Side-chain changes in a minibinder against a Nocardia nuclear transport factor 2 family protein

Target sequence: MNYGKAVTAAEAYLKAIDGDDPQRVVDLFADEFTWEDPVGSEPLSDKTVLHQRYASAAGGIRVIQSGPIRGSHGNAAAAPFEFELRLEALGGPKRVRVVNIFTVNDAGLITSMKAYWSPEDIQDI

Starting binder, 74 residues: SKIDEEVKENGYTLRVLGAEPKGNRLVIKAEFKGKEYIQSVPKPPSESDSPEDIRRLALKAGPDINWALSNFIQ

Predicted starting complex, target first:
Amino acid sequence: MNYGKAVTAAEAYLKAIDGDDPQRVVDLFADEFTWEDPVGSEPLSDKTVLHQRYASAAGGIRVIQSGPIRGSHGNAAAAPFEFELRLEALGGPKRVRVVNIFTVNDAGLITSMKAYWSPEDIQDI
Amino acid sequence: SKIDEEVKENGYTLRVLGAEPKGNRLVIKAEFKGKEYIQSVPKPPSESDSPEDIRRLALKAGPDINWALSNFIQ
């Protein structure tokens, strides 16, 4: 029974990306996973590459939860939130409204993350 | 160190122009859609400052810089 495990994983993910430790993010993922952010882009499935992605943004992400994380029957949860991204290359901070869909395995590790957002969801702040 | 290599991902091209170590960070200069950008990334303490290692680390970070620029400045 995976009920509730996907919500727990989504909560841990939002806390982890709000911090400065990319390994905390990577540790939430199963050995076999997909990370697609935004949906429609080339997905990541290698933990070393995922670690590098979050290391590159370390310290530049702040998370605002914009609604409750919703689980359902089965192994998935939907997490609405916003994040602020501060990277030197972007010139000024960005704020993005997003919904992530997580799926987990029986151990509660993320097997799929899909982040839904598009250019209309980005604000310069 | 001078670098002049393209990183292509999701239909976008980023050119890594150079990189310099600064303490525990690597400061990377890149060109994207005709403009220059600067981004620093963490440099692991286990990695040397040799030109070969600096080049490898900069190119490894290229896809992450491409991801950021292609999604947020288009």

The target is a nuclear transport factor 2 family protein from Nocardia. Its site includes a hydrophobic cluster (Phe83, Leu85, Leu90, Val96, Trp117, Ile122), a helix running through Gln52, Arg53 and Ser56, and a loop from Asp37 to Glu42. The binder's helix reaches all three, while its fourth strand hydrogen bonds to target Glu88 and Ala89. All the structures and binding effects here are computed predictions, not laboratory measurements. Each mutant is compared with the reference, meaning the best design so far, which at first is the starting binder.

The first mutant is I73Y, in a binder loop where Ile73 rests against target Leu90. Computed binding goes down sharply. The binder can no longer be placed with confidence, so there are no new contacts to read. A broad, rigid ring may fit poorly beside Leu90.

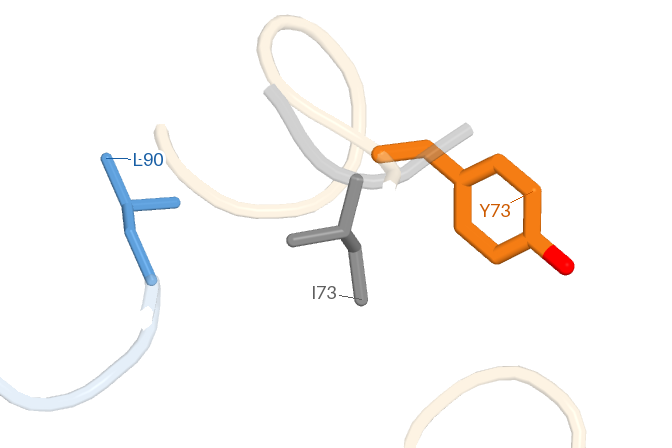
I73Y beside target Leu90, with the old side chain in gray, the new one in orange and the target in blue. In every panel, a dashed line is a polar contact in that particular model; the text follows the consensus of the predictions, so the two can differ.

S40K changes a serine in the fourth strand that hydrogen bonds to target Glu88 through both backbone and side chain. This mutant is predicted to bind worse. The lysine lies against Glu88 and forms a salt bridge, while binder Phe72 loses touch with target Lys94. An exposed ion pair on a flexible side chain may be worth less than a short, well-placed hydroxyl.

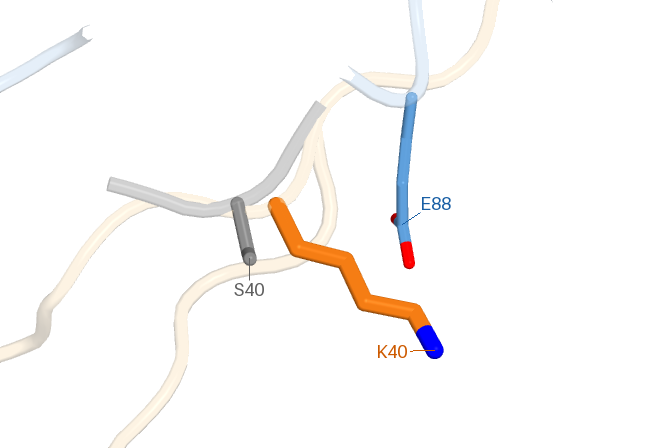
S40K with target Glu88.

In the binder helix, Trp67 hydrogen bonds to the backbone of target Asp37 and leans on target Arg53. W67Q is predicted to destabilize the complex severely, leaving no reliable arrangement of the chains. Glutamine can also donate a hydrogen bond, but probably lacks the reach and flat surface of the indole.

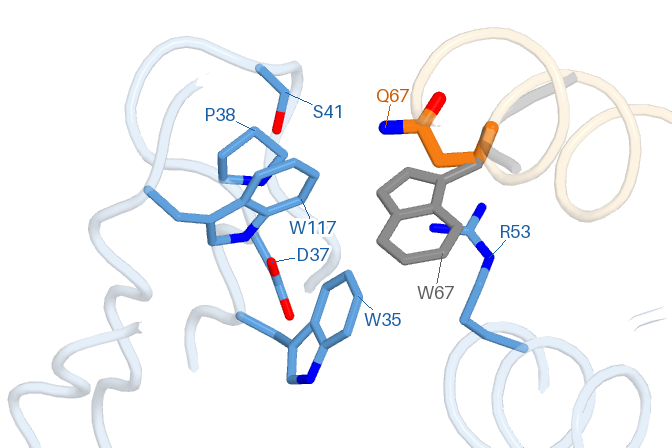
W67Q laid onto the reference pose, among target Trp35, Asp37, Pro38, Ser41, Arg53 and Trp117.

F72M alters the binder helix residue that sits in the target's hydrophobic cluster and also touches its Lys94. The mutant is expected to be a much weaker binder, and its placement is uncertain. Since methionine is also nonpolar, the cluster seems to need the shape or rigidity of a ring as well.

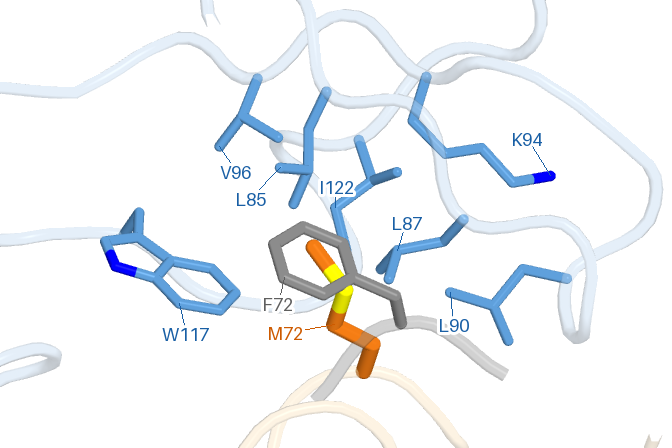
F72M among target Leu85, Leu87, Leu90, Lys94, Val96, Trp117 and Ile122.

L69A shortens a side chain on the same helix that contacts target Ala89. Computed binding falls steeply, and no dependable pose emerges. Alanine suits helices well, so the likelier cause is missing nonpolar bulk, either against the target or within the binder.

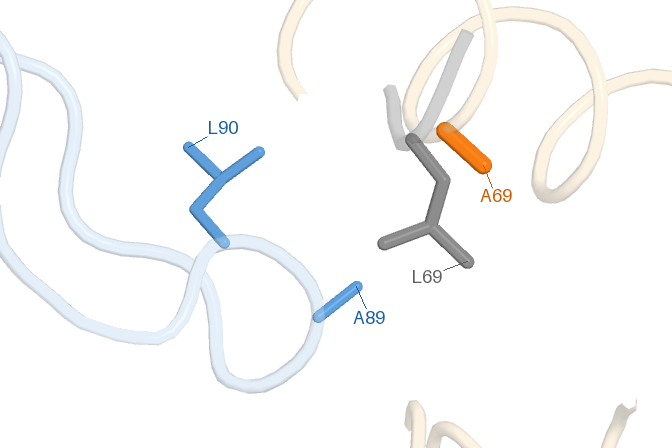
L69A near target Ala89 and Leu90.

K60R swaps one positive residue for another in the binder helix, where Lys60 only grazes target Gln52. The mutant is predicted to bind better and becomes the reference. Arg60 settles against Gln52, plausibly because its longer side chain and flat guanidinium group offer the glutamine more surface.

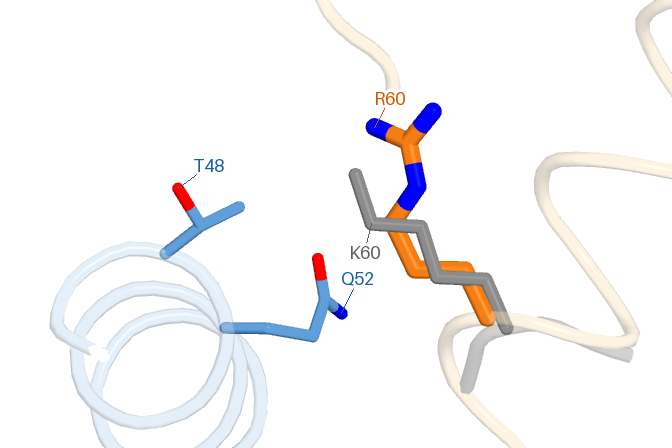
K60R with target Thr48 and Gln52.

S40D returns to the strand serine that hydrogen bonds to target Glu88. Computed binding goes down a long way. Those bonds give way to two negative charges in close proximity, and binder Asp64 also loses its hydrogen bond to target Gln52. Repulsion probably adds to the cost of removing serine, which would explain a larger penalty than lysine's.

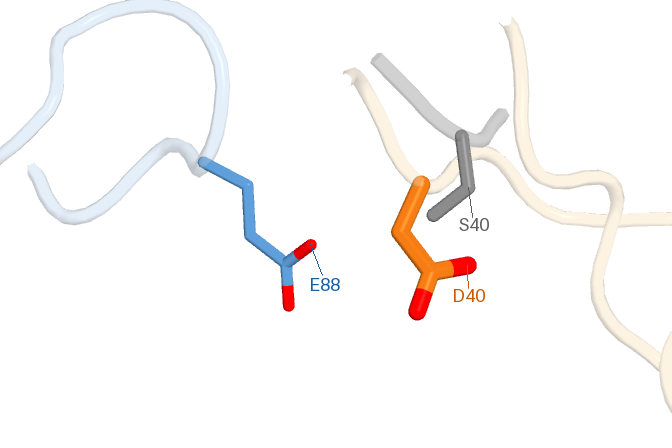
S40D next to target Glu88.

W67F changes the helix tryptophan, which in this reference touches target Trp35 and Arg53 and bonds to the Asp37 backbone. It is predicted to bind far worse. Phenylalanine contacts all three residues but cannot make the hydrogen bond. Taken with W67Q, this suggests that the position needs a large ring and a donor together.

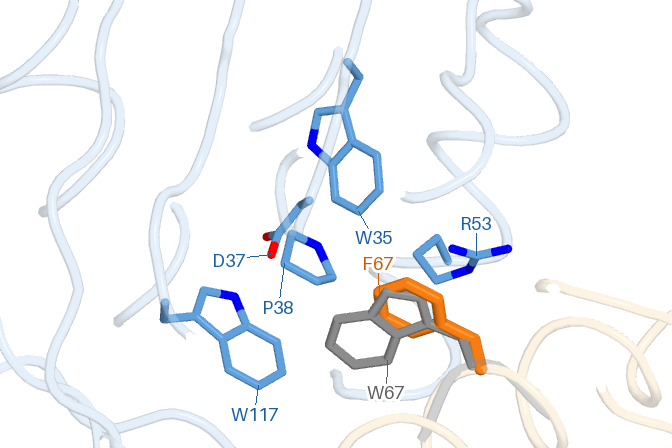
W67F among target Trp35, Asp37, Pro38, Arg53 and Trp117.

I73K puts a charge in place of the loop isoleucine that touches target Leu90. The change is predicted to stabilize the complex, and the reference now carries K60R/I73K. Lys73 keeps the Leu90 contact and adds a hydrogen bond to its backbone, despite lying near the positive target Lys94. Elsewhere, binder Gln39 gains a hydrogen bond to target Glu88 and binder Trp67 reaches target Trp117, though binder Asp64 loses its bond to target Gln52. Unlike tyrosine, lysine may be slim and flexible enough to lie along Leu90 while its tip finds a polar partner.

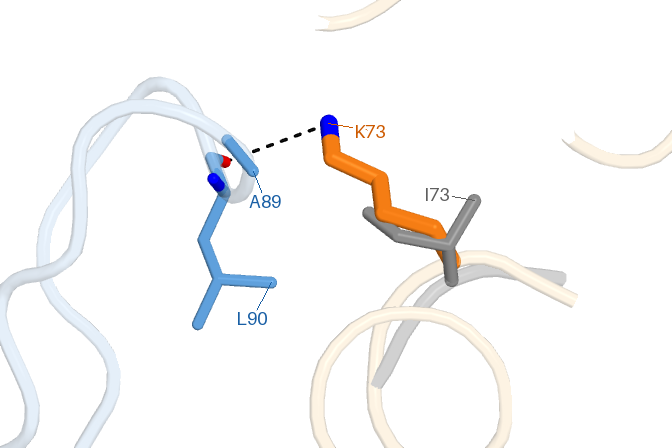
I73K beside target Ala89 and Leu90.

R60K restores the original lysine where binder Arg60 lies against target Gln52. Computed binding drops heavily. Lysine still touches Gln52, but the newly gained contacts of binder Gln39 and Trp67 disappear. Arginine may help seat the whole binder, although the local contact alone does not explain so large an effect.

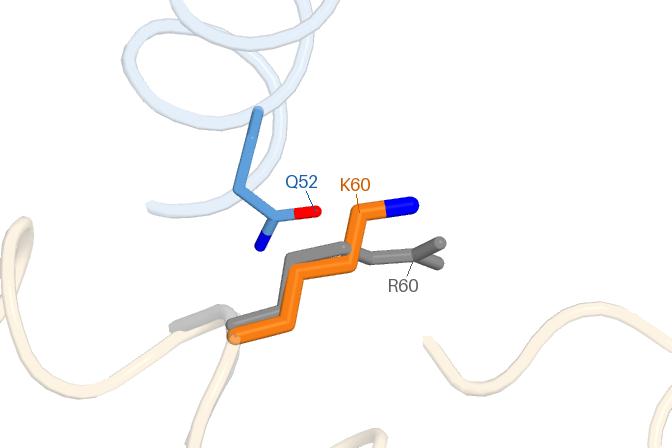
R60K with target Gln52.

Binder Asn10, in a loop, touches target Ser41 and hydrogen bonds to the backbone of target Glu42. N10D is expected to give a weaker binder. Aspartate keeps both interactions but brings a negative charge close to Glu42, and several contacts elsewhere shift. With the shape nearly unchanged, repulsion is the likely cause.

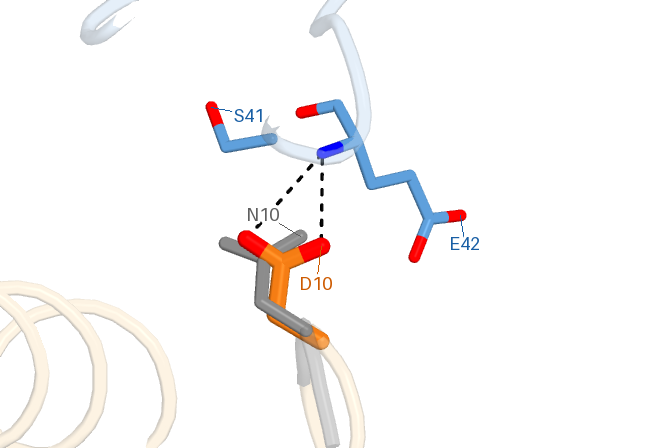
N10D near target Ser41 and Glu42.

F72D places an acid at the helix position whose ring fills the target's hydrophobic cluster. It is predicted to destabilize the complex greatly, with no trustworthy pose remaining. Presumably it forfeits the ring's fit, as methionine does, and also faces the cost of burying a charge.

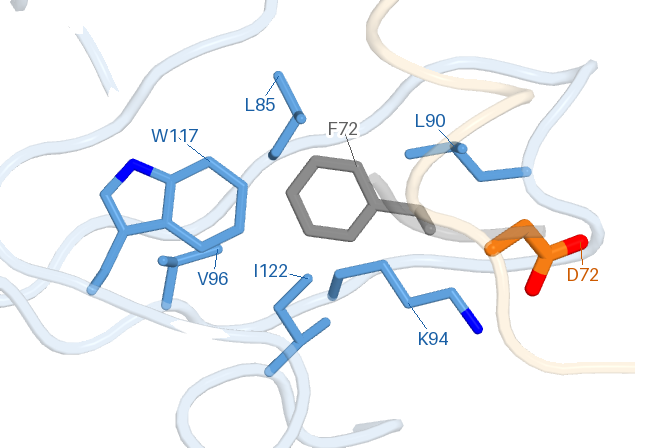
F72D among target Leu85, Leu90, Lys94, Val96, Trp117 and Ile122.

Y37F removes the hydroxyl from a tyrosine in the fourth strand that rests on target Ala89. The mutant is predicted to bind much worse and cannot be positioned reliably. The contacts do not explain this, since Tyr37 shows no hydrogen bond to the target.

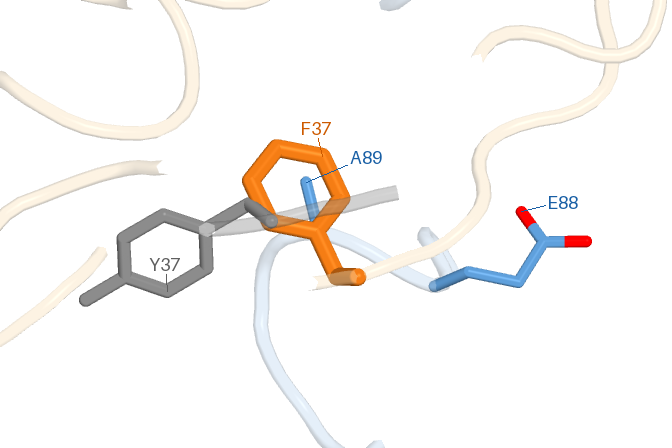
Y37F beside target Glu88 and Ala89.

D64F replaces a binder helix aspartate that touches target Gln52, forms a salt bridge with Arg53 and hydrogen bonds to Ser56. Computed binding goes up, making K60R/D64F/I73K the reference. The ring lies against target Ser56, Ala57 and Leu87. Around it, binder Pro42 moves from target Ala55 to Ala58, binder Pro63 meets target Arg53 and binder Phe72 regains target Phe83, while binder Trp67 and Leu69 leave target Arg53 and Ala89, respectively. Covering this largely nonpolar patch probably repays the loss of polar bonds that had to compete with water.

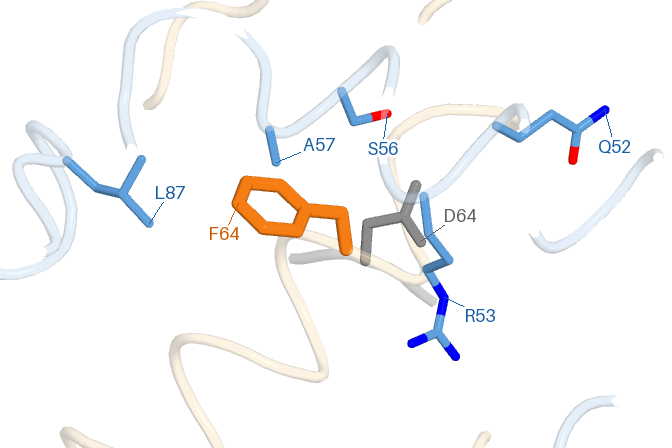
D64F with target Gln52, Arg53, Ser56, Ala57 and Leu87.

Q39Y changes a binder strand glutamine that touches target Leu87 and Ala89 and hydrogen bonds to the Glu88 side chain and the backbones of Glu88 and Ala89. Computed binding goes down. Tyrosine keeps only the Ala89 contact, though binder Ile65 now reaches Leu87. The ring apparently cannot stand in for an amide that donates and accepts hydrogen bonds in a small space.

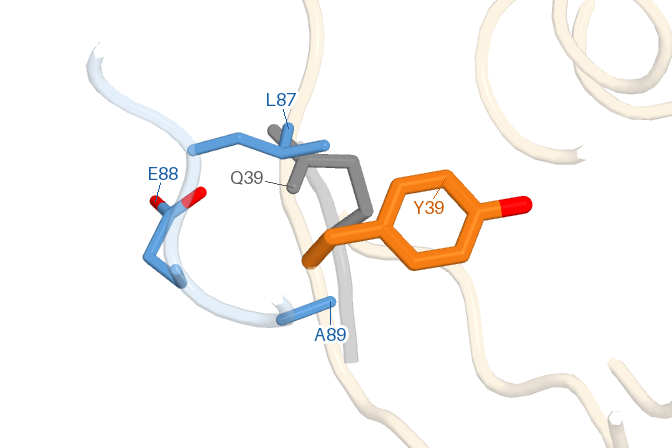
Q39Y near target Leu87, Glu88 and Ala89.

I38M alters the neighboring strand residue, whose backbone hydrogen bonds to that of target Ala89. Computed binding is essentially unchanged, and the reference keeps Ile38. Methionine makes the same bond, which probably depends little on which of these side chains is attached.

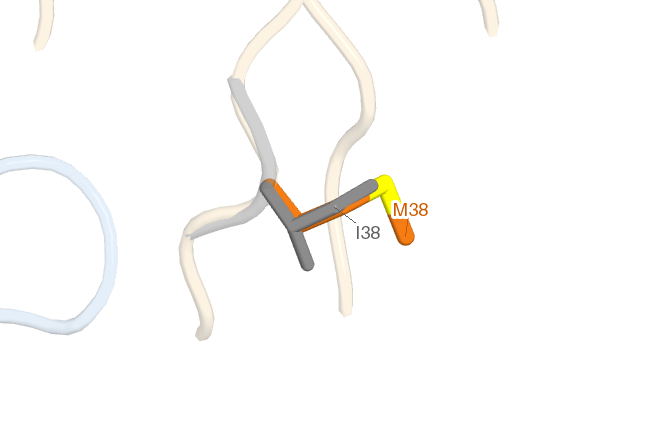
I38M, with no target residue close enough to be drawn.

The best design overall is K60R/D64F/I73K, which has a confidently modelled interface and is predicted to bind far better than the starting binder.

Final sequence: SKIDEEVKENGYTLRVLGAEPKGNRLVIKAEFKGKEYIQSVPKPPSESDSPEDIRRLALRAGPFINWALSNFKQ

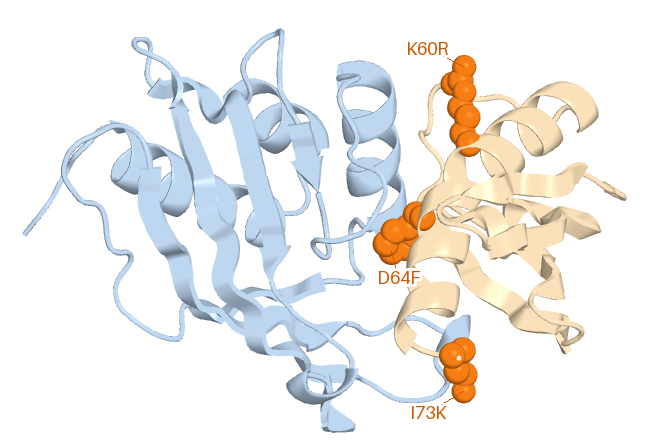
The whole final complex, with the target in pale blue, the binder in pale orange and the K60R/D64F/I73K side chains as orange spheres.

Against this target, the predictions favor a binder helix with aromatic anchors: Phe72 in the hydrophobic cluster, Phe64 over target Ala57 and Leu87, and Trp67 supplying both a ring and a hydrogen bond to the target's Asp37 backbone. They also favor a strand paired with target Glu88 and Ala89, with neutral, polar Gln39 and Ser40 adding side-chain hydrogen bonds. Arginine is preferred at binder position 60, against target Gln52, and lysine at 73, against target Leu90. Binder Tyr37 and Leu69 matter more than their modest contacts suggest, whereas position 38 accepts isoleucine or methionine.

The predictions disfavor acids facing target Glu42 or Glu88, lysine at binder position 40 despite its salt bridge, and tyrosine at 39 or 73. They also warn against trusting a change because it looks conservative, since Y37F, R60K, W67F and F72M each carry a large cost in computed binding.